# Side-chain edits to a minibinder for Legionella AcpXL

The site examined on the acyl carrier protein AcpXL from Legionella posed a problem of mixed chemistry. Its largely helical surface set acidic side chains beside small polar and nonpolar ones, so a binder had to cover the nonpolar groups while accommodating carboxylates that are costly to strip of water. All structures and binding effects described here were predicted by computation, and none was measured in a laboratory.

Target sequence: MKSNSSNTEIYEKLIGVISKSLHIDQMQVKPNTNLNYDLGVSSMQLTELVCDIEDEFHCTLSDESLASIQTVQDLANSIISGQKNTH

Starting minibinder: PSEEELKAAMREEILRVMVKALKKYLKRNGMDEFLAELEALGPDGPDAYQYPAVKAIIEKVREAKRKAGKPEPSAMLQVLMELMRDYEALAQ

Computed backbone of the complex, before any changes:
């Protein structure tokens, strides 16, 4: 059985991590939410968020992914890619 | 709180995040001697680390990577350098 719900589980878990790390309401977090413009995430906050994401999802986000992250969907995509490449 | 107290609180927060990120980077890259040096500074508590010692470790890591001919622009190392800049701007 193939599960398409794993991406949904990643997304829901990610919303929780963002809400907790940044101390914001989950309702402020949508796929197209911009981390900088919409949430005001500084470089320090992004760094810690990435650390928290890697811990929660047991993954390593690639340098290419980190350089291109702008939205919540970008983070989710990075997690999916990072889980495929984790050793 | 005074302007100086706000700056000090921000510097401590930056330093805490720097240590957190540096530990992950060192573990991921198998840089055990630098990881041991960082852990020798103290436990994971925010008051256990001093900025000059953490900065020195980051500079050693950068130099080791430069000597090994590895690509400089690791996103994590770039972030650590940005945090050092931010810390120092708050310290003058």
């Amino acid at each position: 059985m193939k599960s398409n719900s794993s991406n949904t589980e990643i997304y829901e878990k990610l919303i929780g991590v963002i809400s907790k790390s940044l101390h914001i309401d989950q309702m402020q977090v949508k796929p197209n939410t911009n981390l900088n413009y919409d949430l005001g995430v500084s470089s320090m906050q992004l760094t810690e968020l990435v650390c928290d994401i890697e811990d929660e999802f047991h993954c390593t986000l690639s340098d290419e992914s980190l350089a291109s992250i702008q939205t919540v969907q970008d983070l989710a995509n990075s997690i999916i890619s990072g889980q495929k490449n984790t050793h | 709180p005074s302007e100086e107290e706000l700056k000090a609180a921000m510097r401590e927060e930056i330093l805490r995040v720097m240590v957190k990120a540096l530990k992950k980077y060192l573990k991921r890259n198998g840089m055990d001697e630098f990881l041991a040096e960082l852990e020798a500074l103290g436990p994971d508590g925010p008051d256990a680390y001093q900025y000059p010692a953490v900065k020195a470790i980051i500079e050693k890591v950068r130099e080791a990577k430069r000597k090994a001919g590895k690509p400089e622009p690791s996103a994590m190392l770039q972030v650590l350098m940005e945090l050092m800049r931010d810390y120092e701007a708050l310290a003058q």

The 92-residue binder met the target through helices 1 and 4. On helix 1, R16, K20, K24 and R28 faced the target's E48, D52, E54 and D55, while V17 lay against its M44, T47 and E48. Helix 4 reached target residues S43, M44, T47, D63 and L66. Each candidate carried one edit to the binder and was compared with the template, the best design up to that point.

## R to L at position 28

On helix 1, R28 formed a salt bridge with target E54 and rested against T60, a target loop residue. Changing it to L gave a far worse predicted binder. The candidate had no reliable placement on the target, perhaps because leucine could not pair with the carboxylate. R28 was retained.

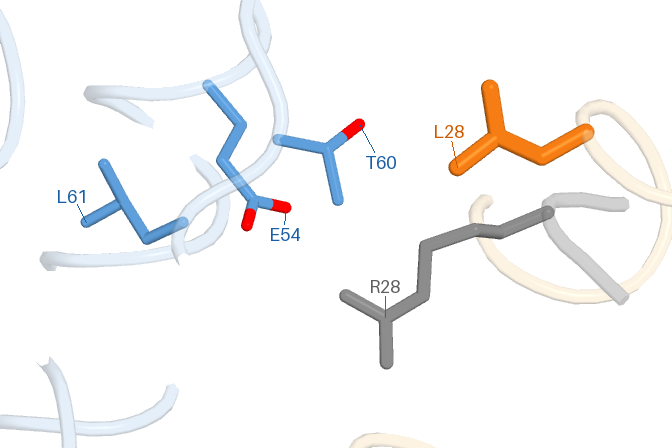
R to L at position 28 beside target E54, T60 and L61, with the old side chain gray, the new one orange and target residues blue. The close-ups each come from a single predicted structure, whose polar contacts are dashed; the text goes by what most predictions agree on, which may be fewer bonds.

## K to R at position 20

K20, on helix 1, lay against target E48 and C51 and formed salt bridges with E48 and D52. Arginine in its place appeared favorable to predicted binding, and this candidate became the template. R20 kept those salt bridges and the C51 contact and also reached D55, probably because its broad guanidinium group could span more of the acidic cluster. Elsewhere, binder M10 met target M44, and binder L83 met target S43.

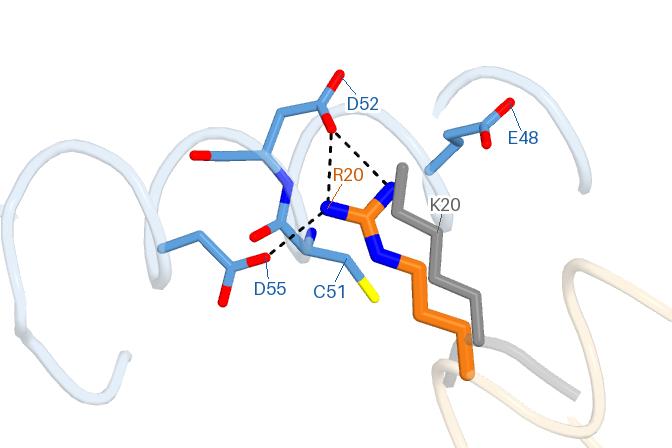
K to R at position 20, with target E48, C51, D52 and D55.

## R to Y at position 20

The newly installed R20, paired with target E48, D52 and D55, was changed to Y. After this edit, the predicted affinity was far lower, and the template stood. No dependable arrangement of the complex emerged. A neutral aromatic ring presumably could not compensate the clustered negative charges.

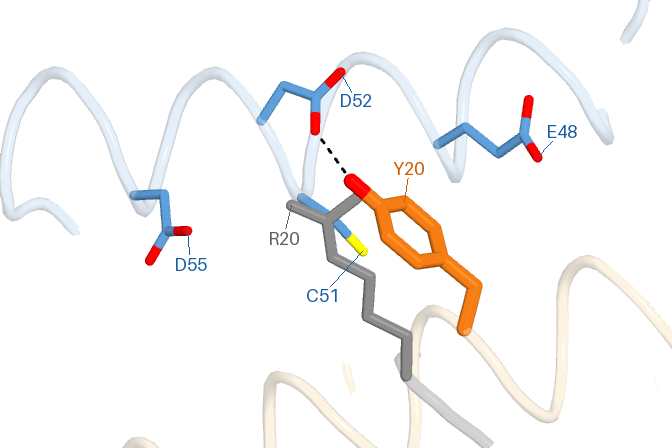
R to Y at position 20, with target E48, C51, D52 and D55.

## A to E at position 21

A21, on helix 1, only grazed target T47 and C51. Given E here, the binder was expected to bind far worse, so alanine stayed. The candidate's position on the target was uncertain. Glutamate may have been too large for the space, too negative for the acidic surroundings, or both.

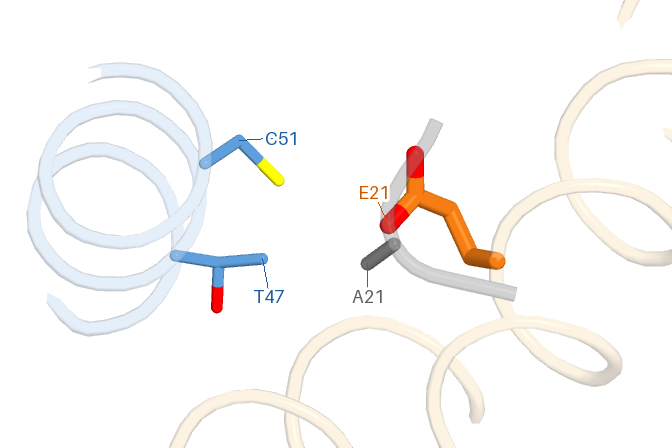
A to E at position 21, with target T47 and C51.

## M to E at position 76

On helix 4, M76 made only marginal contact with target V50, D63 and L66. Replacing it with E gave a better predicted binder, which became the template and also carried R20. E76 packed against L66 and hydrogen-bonded through its backbone to D63, while binder M10 lost contact with target M44. The gain may have reflected better seating of the helix, although the contacts did not explain why an acidic side chain helped.

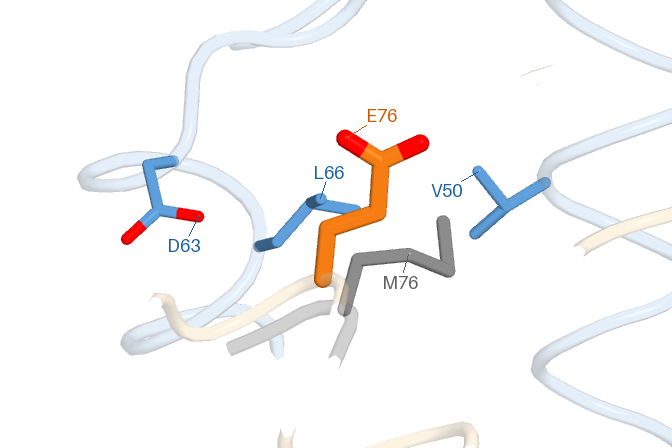
M to E at position 76, with target V50, D63 and L66.

## R to Q at position 28

R28, still bridging to target E54 and touching T60, was changed to Q. The edit appeared strongly unfavorable to predicted binding and was discarded. The complex could not be modelled with confidence, suggesting that a neutral amide was no substitute for arginine's charge and reach.

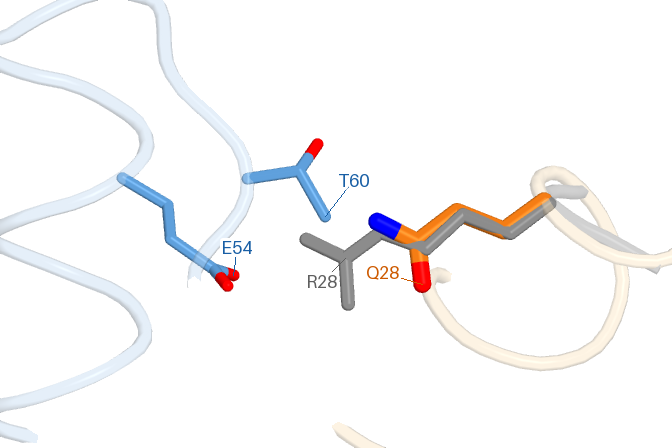
R to Q at position 28, laid onto the template's pose, with target E54 and T60.

## K to R at position 60

Binder K60, on helix 3, had no persistent contact with the target. After it was changed to R, the computed affinity was about the same, and the template was kept. R60 made no lasting contact either, as seemed reasonable for a conservative exchange away from the interface.

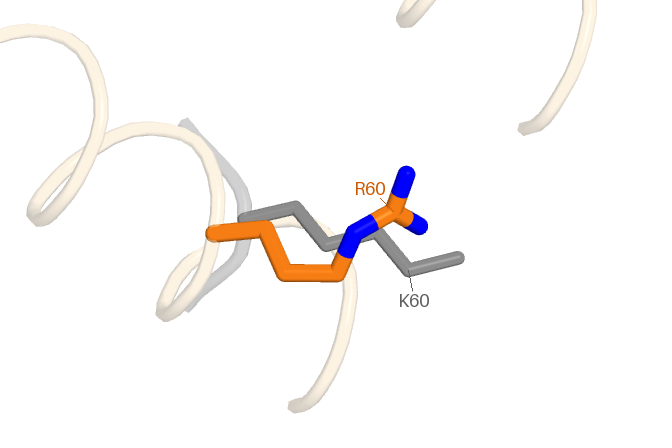
K to R at position 60, with no target residue close enough to be drawn.

## E to P at position 76

E76 offered a backbone hydrogen bond to target D63 and packed against L66. With P here, the binder was predicted to bind far worse, and E76 remained. P76 merely rested against D63. Binder A75 also lost its backbone bond to D63, K24 its salt bridge to target E54, and E82 its packing with target S43, although binder E13 gained contact with target M44. Proline lacks a backbone NH, which probably removed a donor for D63 and unsettled the neighboring contacts.

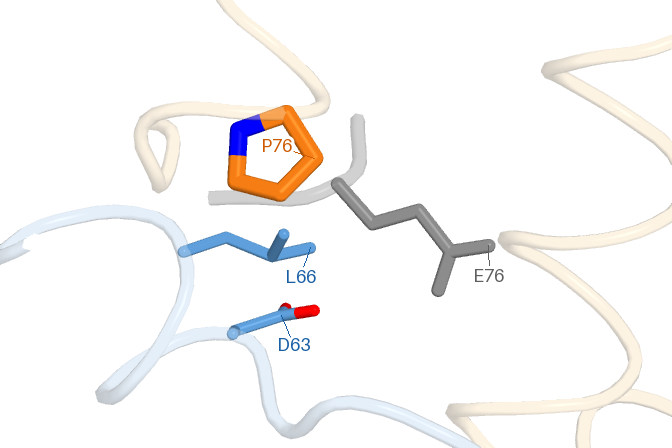
E to P at position 76, with target D63 and L66.

## L to Q at position 83

L83, on helix 4, covered target S43, M44 and T47. Changing it to Q gave a far worse predicted binder, and leucine was retained. No credible binding mode was found. A polar amide was probably ill suited to covering the methionine side chain and threonine methyl group.

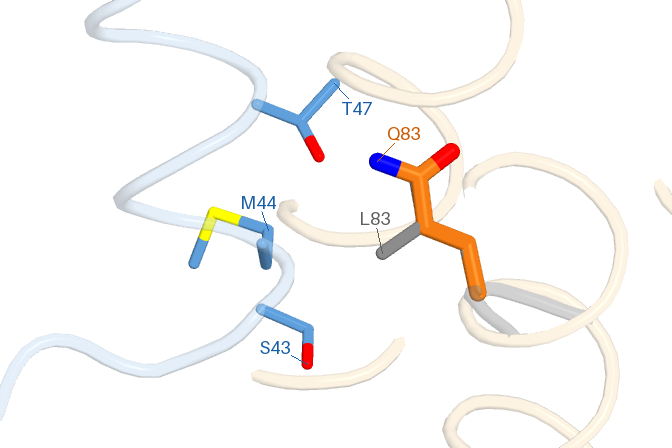
L to Q at position 83, laid onto the template's pose, with target S43, M44 and T47.

## R to N at position 28

R28, the partner of target E54 and T60, was replaced with N. This appeared unfavorable to predicted binding, and the template stood. N28 only brushed T60 and formed no salt bridge, while binder E82 stopped packing against target S43. Loss of the charge pair again seemed responsible, though it was unclear why asparagine cost less than leucine or glutamine.

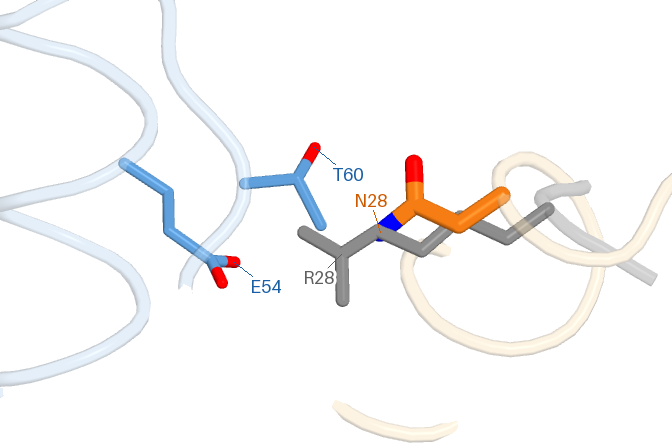
R to N at position 28, with target E54 and T60.

## L to I at position 83

L83, lying across target S43, M44 and T47, was exchanged for its isomer I. Afterward the modelled affinity was far lower, so the edit was dropped. I83 touched only T47, and binder E82 lost its packing with target S43. Branching closer to the backbone apparently left isoleucine unable to cover the same surface, implying that shape mattered along with hydrophobicity.

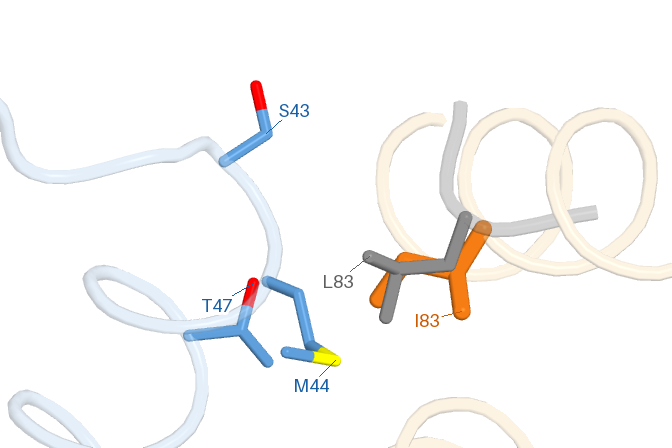
L to I at position 83, with target S43, M44 and T47.

## R to H at position 20

R20 bridged target E48, D52 and D55 while lying against C51. Given H instead, the binder was expected to bind far worse, and arginine stayed. The candidate could not be placed reliably. Histidine, shorter and mostly uncharged at neutral pH, probably could not serve the acidic cluster.

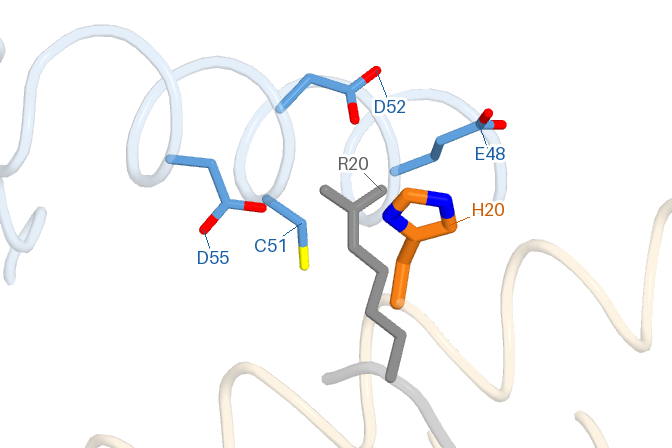
R to H at position 20, with target E48, C51, D52 and D55.

## D to Q at position 86

D86, on helix 4, lay just within reach of target S43. Changing it to Q gave a far worse predicted binder, and D86 was kept. Q86 hydrogen-bonded to S43, but binder E82 lost both its hydrogen bond and its packing there. The longer side chain may have displaced a better partner, although this exchange alone hardly explained so large a decline.

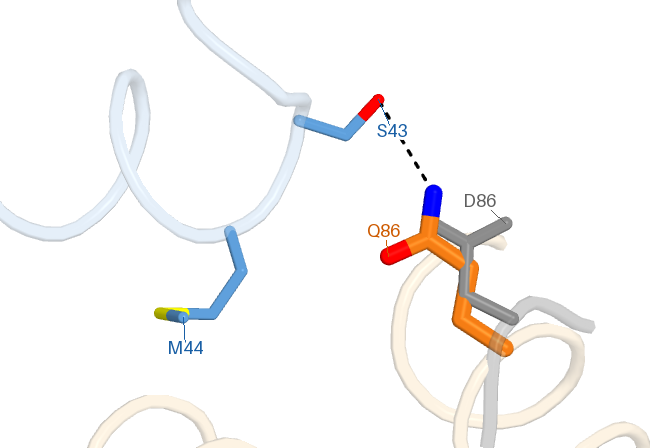
D to Q at position 86, with target S43 and M44.

## E to F at position 76

E76, which contacted target D63 and L66, was changed to F. The edit appeared unfavorable to predicted binding and was not carried forward. F76 packed against L66 but lacked the backbone bond to D63. Binder R28 gained a hydrogen bond to the backbone of target L61, while binder I14 lost contact with target M44. The bulky ring may have shifted the binder's seating.

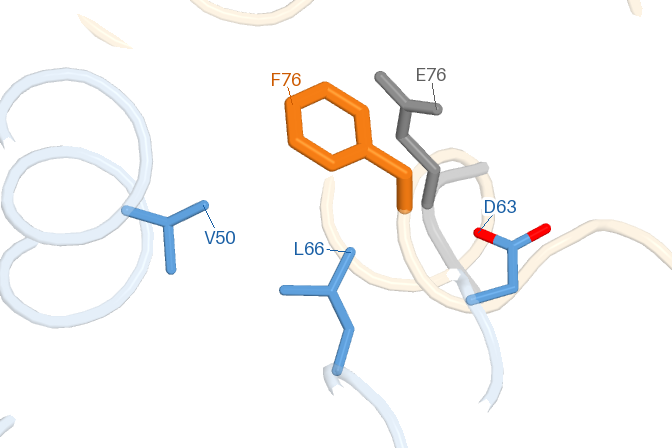
E to F at position 76, with target V50, D63 and L66.

## R to L at position 20

R20, set among target E48, C51, D52 and D55, was replaced with L. The predicted affinity was then far lower, and the template was unchanged. No trustworthy pose resulted. As with tyrosine and histidine, the likely cause was the missing positive charge at the acidic cluster.

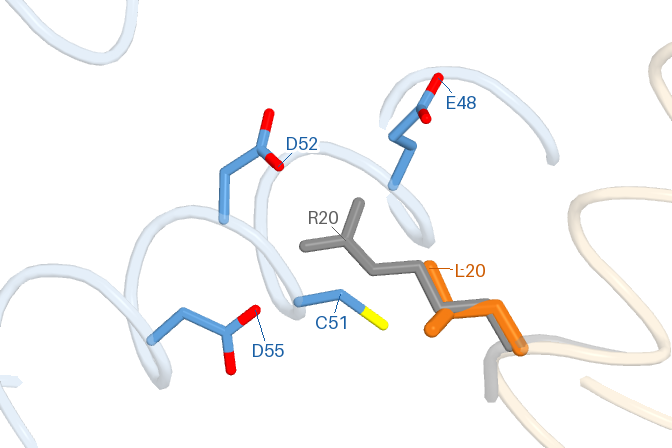
R to L at position 20, laid onto the template's pose, with target E48, C51, D52 and D55.

## E to Y at position 76

E76, bonded through its backbone to target D63 and packed against L66, was changed to Y. With this edit, the binder was expected to bind worse, so E76 stayed. Y76 touched target L66 and E54 and hydrogen-bonded to the latter, but lacked the D63 bond. Binder R28 again reached the backbone of target L61, and binder E82 lost its packing with target S43. The new contacts apparently did not repay these losses.

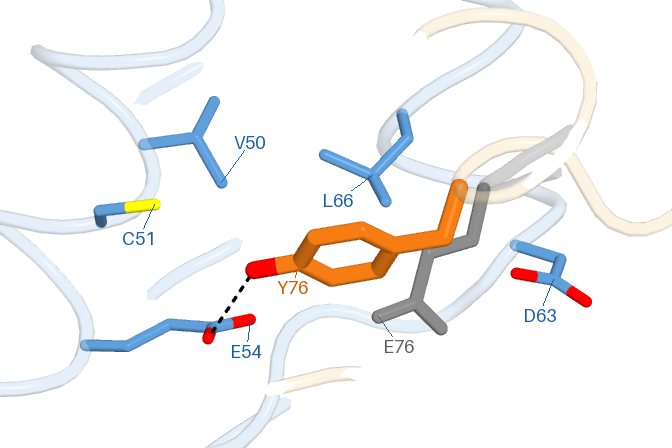
E to Y at position 76, with target V50, C51, E54, D63 and L66.

## The resulting design and the preferences of the site

The best design combined K to R at position 20 with M to E at position 76. It was predicted to bind far better than the starting binder, and its interface was modelled with confidence.

Final minibinder: PSEEELKAAMREEILRVMVRALKKYLKRNGMDEFLAELEALGPDGPDAYQYPAVKAIIEKVREAKRKAGKPEPSAELQVLMELMRDYEALAQ

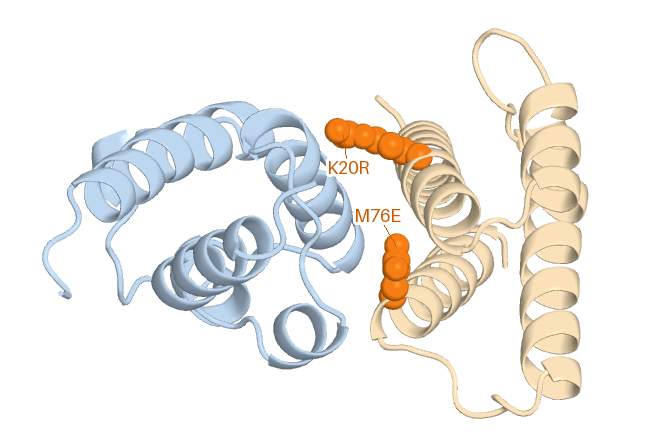
The final complex, with the target pale blue, the binder pale orange and the side chains that differ from the start shown as orange spheres.

On helix 1, the predictions favored long, positively charged side chains facing the target's acids: R20 for E48, D52 and D55, and R28 for E54. Binder R16 and K24 added salt bridges, and I14 and V17 covered target M44, though none of these was varied. Small, neutral alanine was preferred to glutamate at position 21.

On helix 4, the predictions favored leucine at position 83 against target S43, M44 and T47, and glutamate at position 76, with the backbones of A75 and E76 bonded to target D63. Keeping D86 accompanied an intact hydrogen bond from binder E82 to target S43. The changes to avoid were neutral residues at positions 20 and 28, proline or aromatic rings at 76, glutamine or isoleucine at 83, and glutamine at 86, since even a new hydrogen bond did not improve predicted binding when established contacts were lost.